The target is a plasmid stabilization protein from Hyphomicrobiales, or possibly one domain of it. Its site is a largely helical surface of alanines, larger hydrophobic residues and arginines, bordered by the N-terminal strand. The binder is a 125-residue nanobody. Nothing here comes from a binding experiment: every structure and outcome is computed.

Target sequence: MRAVVFTHHARSDLRRIMRFIARRSRSKALAETFIAAALARCHRMAVRATEVGRPRPDLGPGYRSLPFGRYLIIHCYEPDRLVIVRILSAYLNADPNAIRAADDDPDDA

Starting nanobody: DVQLVESGGGLVQPGGSLRLSCAASGRTSSTTVMGWFRQAPGKEREFVVAIFGPGARVDAVSLEGRFTISRDNAKNTVYLQINSLRPEDTAVYYCASFSLSSLYVTIRGRDADYWGQGTLVTVSS

Here is the predicted structure of the unmutated complex.
Amino acid sequence: MRAVVFTHHARSDLRRIMRFIARRSRSKALAETFIAAALARCHRMAVRATEVGRPRPDLGPGYRSLPFGRYLIIHCYEPDRLVIVRILSAYLNADPNAIRAADDDPDDA
Amino acid sequence: DVQLVESGGGLVQPGGSLRLSCAASGRTSSTTVMGWFRQAPGKEREFVVAIFGPGARVDAVSLEGRFTISRDNAKNTVYLQINSLRPEDTAVYYCASFSLSSLYVTIRGRDADYWGQGTLVTVSS
């Protein structure tokens, strides 16, 4: 079973998503429920024998994306861990500049 | 701090079913991850199943879906339903909890914040 590792940017993405949902819904509980579901999905990806998600060579070698609600989980598999690189909003599918803004402070770790 | 108390273990025949309970006391939150682990004689403790927040689940693929976790937040209790019991399911079953801040690592036993004392399940004819 691979360990799940979140980059600095992925952790920041999760905090931003939590704040956004809490503010828009006026419900801290709904935001926490969404974050718990996202984390469970990442761990489910790590326990599978096969690599999941659509290959994303446009983002870099080894990168994959997996839809999760209105978000994409950008990740890559390593021999003993699954690295969660970013968790990006669905609005990126309609706005290439939103994708570039999300990447303008990249975390190579 | 959190205290975890397992119950519901016992002797059961192959093919039978059993429900384990894990009552949590102390400070808990909706962001706490709860899991079940087991340790058979002479083996390392292994992951069985976990529940994230109110209901998102992760289970070990090798268990073929025979193990189901559920959570009653009003009672601060998680349950493990074990179906189609086999002799190899004989083990001490442990409840564990993880804070969300530890979720930047895998749900492995060494990452648990709190453990229960365990409850023995014996499957024999």

Numbering is sequential along each chain, not by an antibody scheme. Substitutions are always in the binder, and each trial is compared with the reference, the best design so far.

At the start, the binder's CDR2 lies along the target helix running from T33 to V47. CDR3 reaches target F6, R11, L39 and H43, while CDR1 touches E32.

## Trial 1: positions 30, 52 and 104

S30->Y, F52->L and Y104->H together score far below the reference. In the starting design, S30 has no lasting contact, F52 covers target A36, L39, A40 and H43, and Y104 meets F6 and R11. The variant cannot be placed reliably. Shrinking two contacting aromatics could explain that, but their effects cannot be separated.

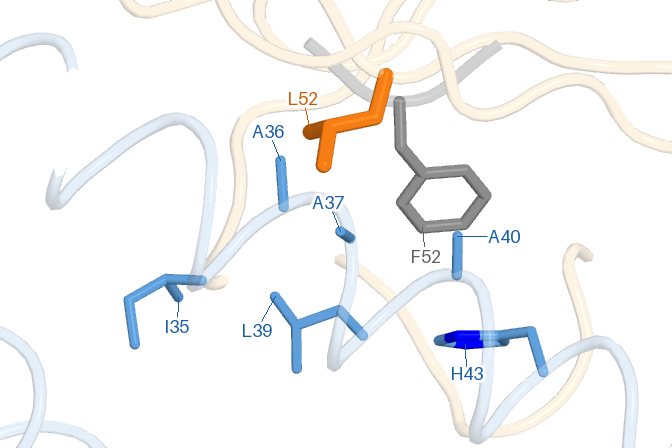
F52->L overlaid on the reference pose near target A36, L39, A40 and H43, with the old side chain gray, the new one orange and target residues blue. Here and below, any dashes link polar atoms that lie close in one sampled model; the text follows the consensus of the predictions, so the two can differ.

## Trial 2: position 104

Y104->N is predicted to be strongly deleterious. A short polar amide replaces the ring that rests against target F6 and R11, and the binding pose becomes uncertain. Asparagine is a poor replacement here, though that does not establish that a ring is required.

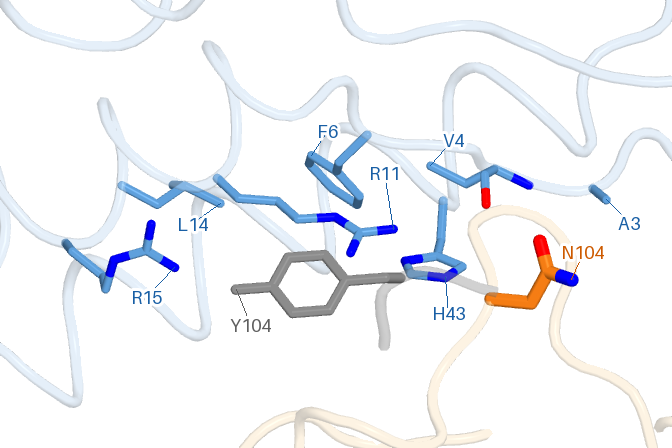
Y104->N overlaid on the reference pose, near target F6 and R11.

## Trial 3: positions 31 and 103

The pair T31->S and L103->F is predicted to be neutral, and the reference stays. Without threonine's methyl, S31 only grazes target E32. F103 reaches target L14 and R15, whereas leucine touched L39, so the ring seems to trade one contact surface for another.

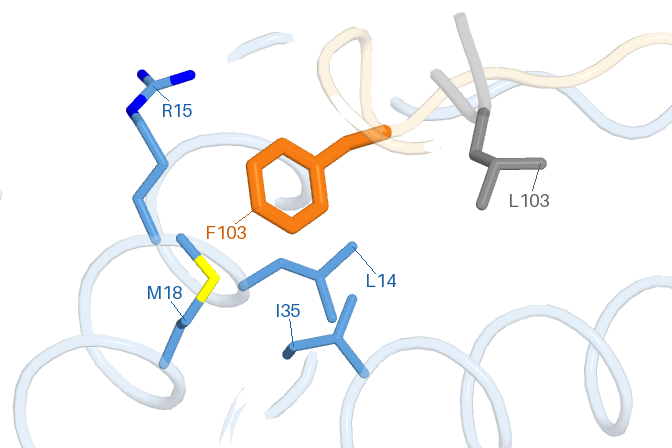
L103->F near target L14 and R15, with the old binder overlaid on the new pose.

## Trial 4: positions 31 and 106

T31->S with T106->N scores above the reference, and both are carried forward. S31 keeps the contact with target E32. T106 only brushed target A3, V4 and H43, while N106 settles against A3. Firmer seating on the N-terminal strand may help, but neither substitution is tested alone.

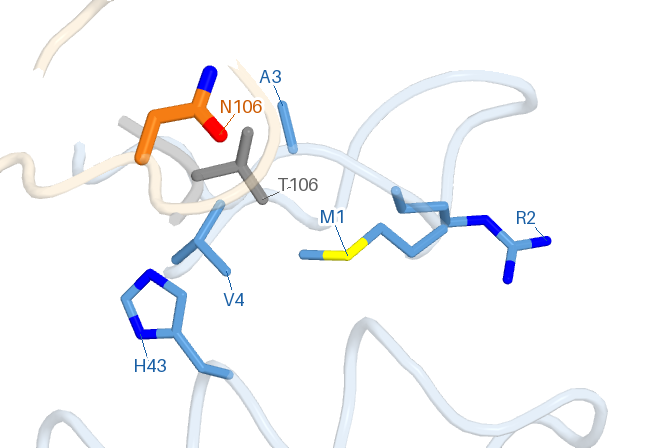
T106->N beside target A3, V4 and H43.

## Trial 5: position 104

Y104->K is predicted to be beneficial and joins the reference. Lysine gives up tyrosine's contacts with target F6 and R11 and makes no persistent ones of its own. Meanwhile, the binder's L100 gains a contact with target A36, suggesting that CDR3 settles differently. Simply removing the ring cannot be the explanation, since asparagine does that too. A long, flexible, charged side chain may suit the loop better, but the contacts leave this open.

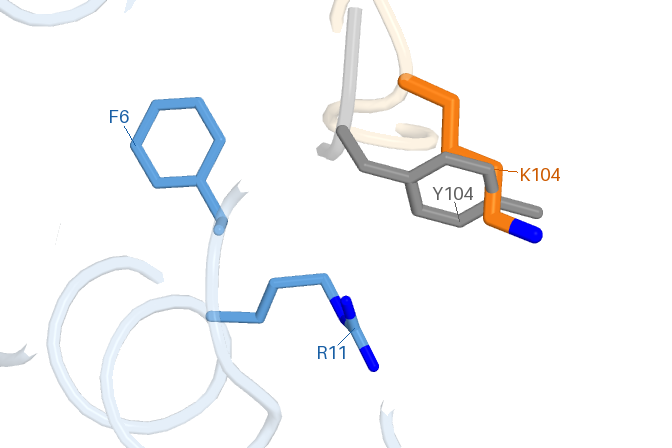
Y104->K with target F6 and R11.

## Trial 6: positions 31, 52 and 103

Combining S31->L, F52->L and L103->I is predicted to be highly deleterious. In the reference, S31 now hydrogen-bonds to target E32, and L103 touches R11, L14 and L39. The variant has no dependable pose. It removes the serine hydroxyl, takes the F52 ring off the helix and moves the branch point at 103, any of which could matter.

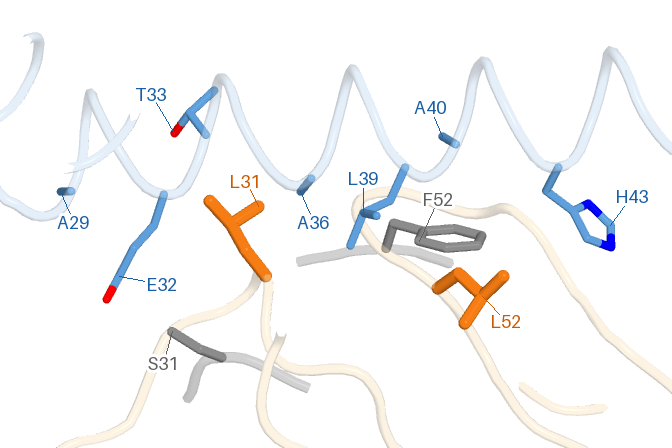
F52->L and S31->L, with target E32, A36, L39, A40 and H43.

## Trial 7: position 107

I107->V scores far below the reference. Isoleucine touches target M1 and H43, and with just one carbon fewer the complex is no longer modelled with confidence. Valine is probably too short to fill the space between them.

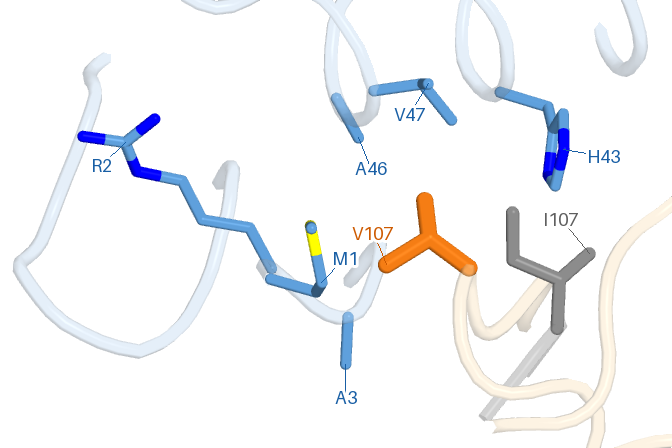
I107->V near target M1 and H43.

## Trial 8: position 107

I107->L scores above the reference and is kept. Leucine contacts the same target residues, M1 and H43, and the gain comes despite the loss of a hydrogen bond from the binder's V105 backbone to H43. Leucine has isoleucine's volume but branches farther from the backbone, so a better fit of shape is the likely reason.

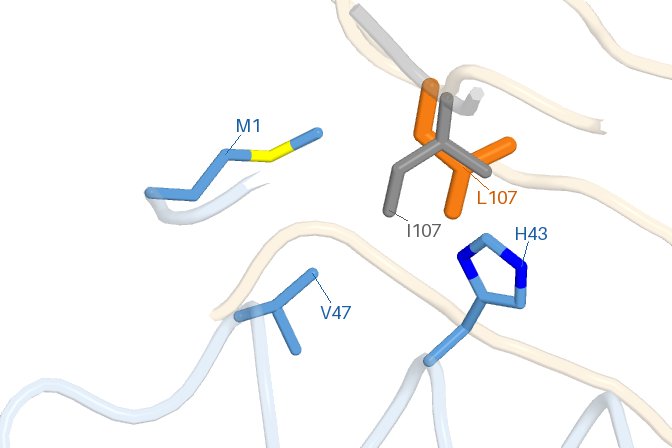
L107 replacing I107 beside target M1, H43 and V47.

## Trial 9: position 107

The prediction for L107->W is strongly deleterious. Tryptophan retains the contacts with target M1 and H43 and even adds a hydrogen bond to H43, so contacts alone do not explain the drop. Taken with valine, it suggests a narrow size tolerance, with the indole too bulky to sit comfortably.

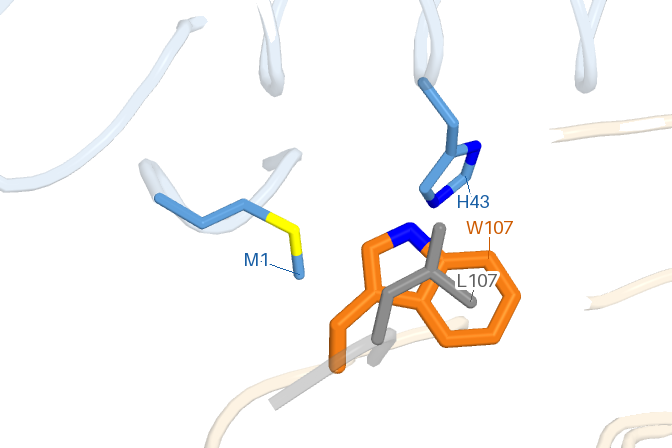
L107->W with target M1 and H43.

## Trial 10: position 57

R57->T is predicted to be neutral and is not adopted. Both residues hydrogen-bond to target R44 through their backbone, which probably explains why a long cationic side chain and a small polar one serve equally well.

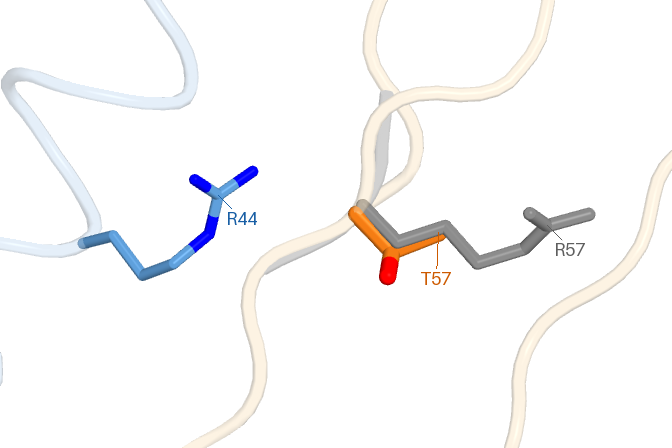
R57->T beside target R44.

## Trial 11: positions 52, 100 and 108

F52->R, L100->Y and R108->W leave the design scoring far below the reference. Beforehand, F52 and L100 share target A36 and L39, and R108 hydrogen-bonds to the backbone of target M1. Afterwards, no trustworthy pose emerges. Charge on a hydrophobic patch, crowding beside it and the loss of the arginine are all plausible causes.

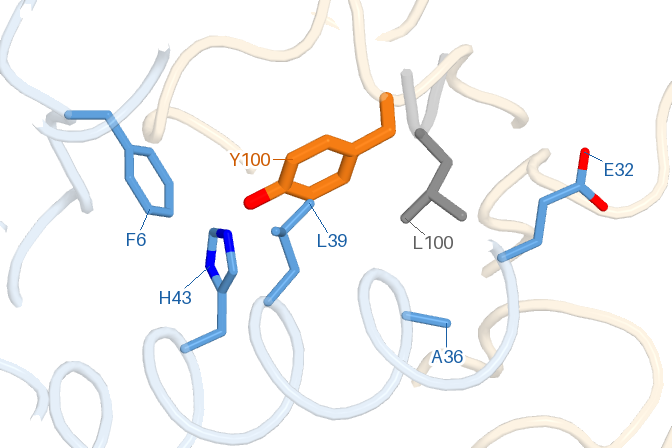
L100->Y overlaid on the reference pose, near target E32, A36 and L39.

## Trial 12: positions 52, 100 and 104

Together, F52->L, L100->F and K104->I are predicted to be severely deleterious. The first two swap ring and aliphatic chain over target A36 and L39, while the third makes a noncontacting position hydrophobic. The variant's placement is unresolved. Keeping the same overall chemistry over the helix is not enough in this combination, though I104 may share the blame.

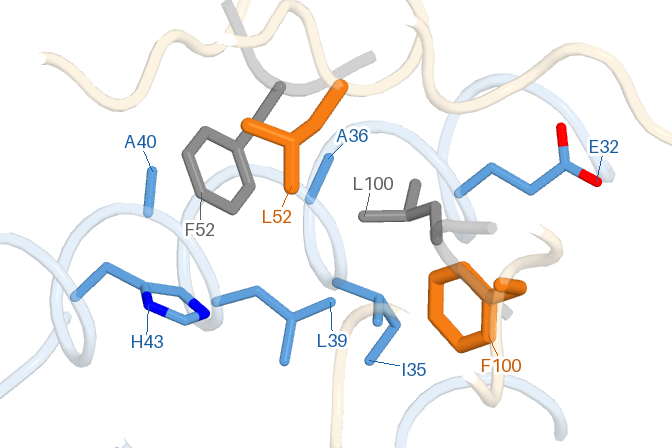
F52->L and L100->F, with target A36, L39, A40 and H43.

## Trial 13: positions 101 and 103

S101->G plus L103->F scores level with the reference, which stands. Neither residue at 101 holds a contact with the target. F103 keeps leucine's contacts with target R11, L14 and L39 and adds F6 and R15, while the binder's R108 comes to rest against M1 and R2. The broader interface brings no net gain, perhaps because glycine loosens the loop.

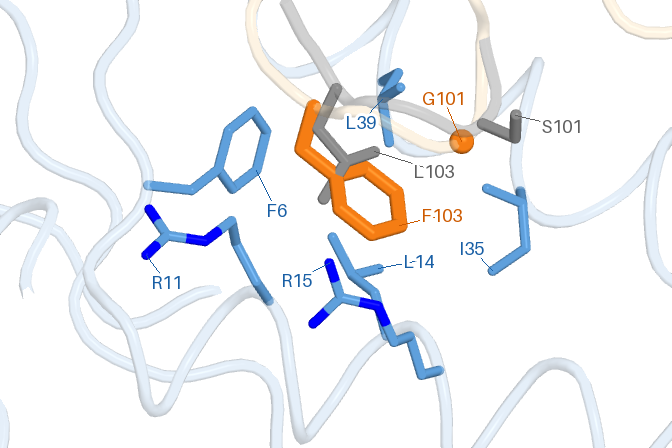
L103->F and S101->G, with target F6, R11, L14, R15 and L39.

## Trial 14: positions 57, 98 and 103

R57->T, F98->W and L103->F are jointly predicted to be beneficial, and all three enter the reference. T57 preserves the backbone hydrogen bond to target R44. F103 again spreads over F6, R11, L14, R15 and L39, where a ring can meet both hydrophobic side chains and arginine stems, and R108 again gains M1 and R2.

Position 98 stays clear of the target with either residue. W98 might support CDR3 from within, but it is not isolated, and the new contacts resemble those of the neutral trial 13.

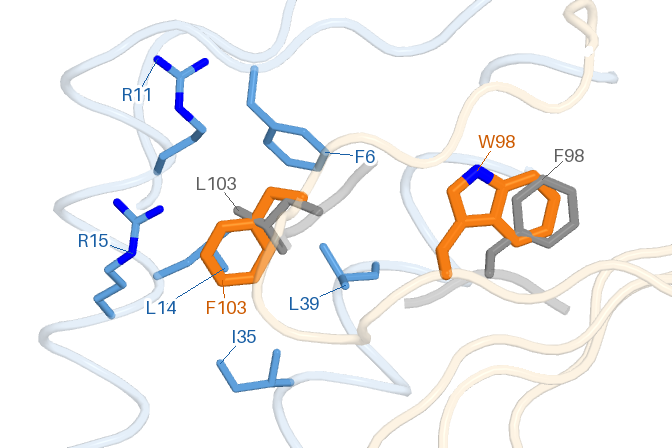
L103->F and F98->W, with target F6, R11, L14, R15 and L39.

## Trial 15: positions 52 and 108

F52->W with R108->L scores well below the reference, a large loss. W52 covers the same helix residues as phenylalanine. L108 still touches target M1, R2 and A3, but cannot make arginine's salt bridge to D80 or its hydrogen bond to the D80 backbone.

The binder's P54 gains target A36, while L100 loses A36 and L39, and F103 loses R15. The larger ring may displace CDR3, the missing polar anchor may release it, or both.

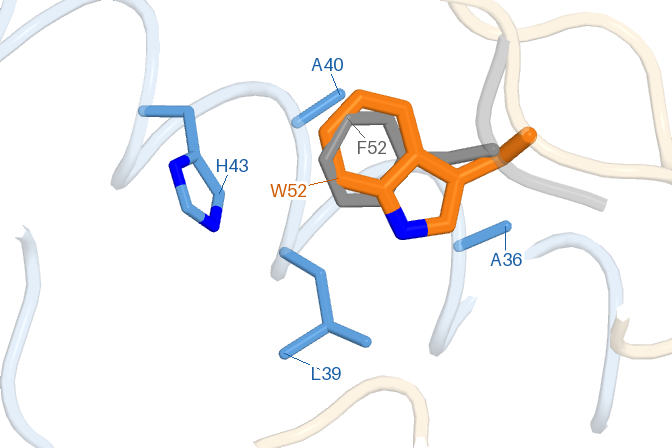
F52->W against target A36, L39, A40 and H43.

## Trial 16: positions 54, 100 and 108

The set P54->Q, L100->V and R108->F is predicted to be strongly deleterious. Q54 drops proline's contact with target T33, while V100 keeps leucine's partners and adds I35. F108 lies along target M1, R2 and A3 without bonding to D80. Elsewhere, the binder's V58 loses A40 and R44, and F103 trades F6 for M18. The interface appears to shift, with no single cause identifiable.

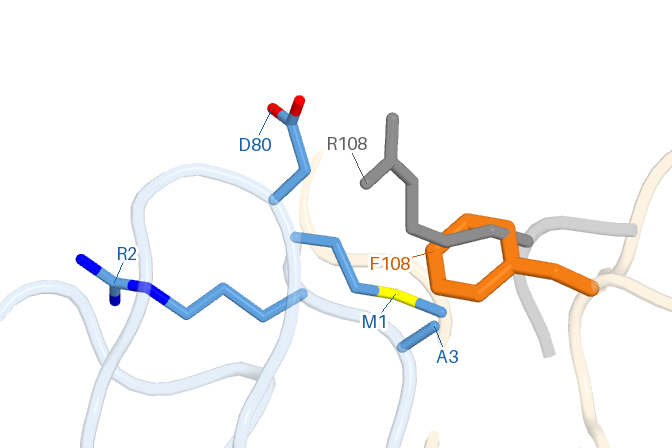
R108->F with target M1, R2, A3 and D80.

## Trial 17: positions 30, 57 and 108

With S30->G, T57->K and R108->P, the design scores far below the reference. G30 loses a marginal contact with target E32, and K57 keeps the backbone bond to R44. P108 retains M1 and A3 but loses R2 and D80, while V58 slips off V47 and F103 off F6. Position 108 is the likeliest cause, as proline also constrains the backbone, but this remains an inference.

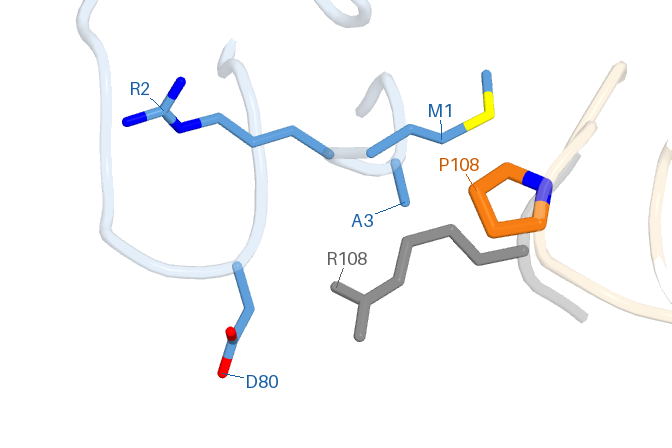
R108->P with target M1, R2, A3 and D80.

## The resulting design

The best design comes from trial 14 and carries T31->S, R57->T, F98->W, L103->F, Y104->K, T106->N and I107->L. It scores far above the start, with a confidently predicted interface.

Final nanobody: DVQLVESGGGLVQPGGSLRLSCAASGRTSSSTVMGWFRQAPGKEREFVVAIFGPGATVDAVSLEGRFTISRDNAKNTVYLQINSLRPEDTAVYYCASWSLSSFKVNLRGRDADYWGQGTLVTVSS

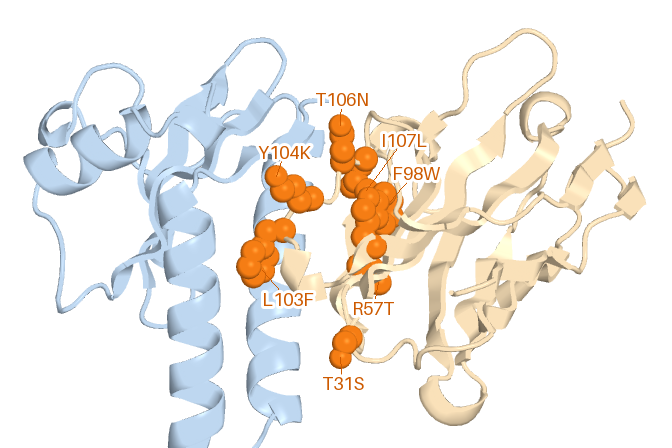
The whole final complex, with the target pale blue, the binder pale orange and side chains that differ from the start as orange spheres.

The predictions favor hydrophobic cover along the target's A36 to V47 helix face, supplied by the binder's F52, V58 and L100, with framework V61 at one end and P54 just beyond the other. Every variant replacing F52 fares much worse, though always alongside other substitutions. Beside target H43, position 107 gives the clearest preference: leucine over isoleucine, with valine and tryptophan to be avoided.

Toward target F6, L14 and R15, position 103 accommodates phenylalanine, although its own benefit is unproven. Position 104 favors lysine over tyrosine despite making no lasting contact, and disfavors asparagine.

The favored polar anchors are S31 to target E32, the backbone of 57 to R44, and R108 to D80. Position 57 accepts arginine or threonine, whereas every combination replacing R108 with a nonpolar residue scores far lower. Overall, the predictions favor keeping those anchors and matching side-chain shape to the surface over simply adding bulk or contacts.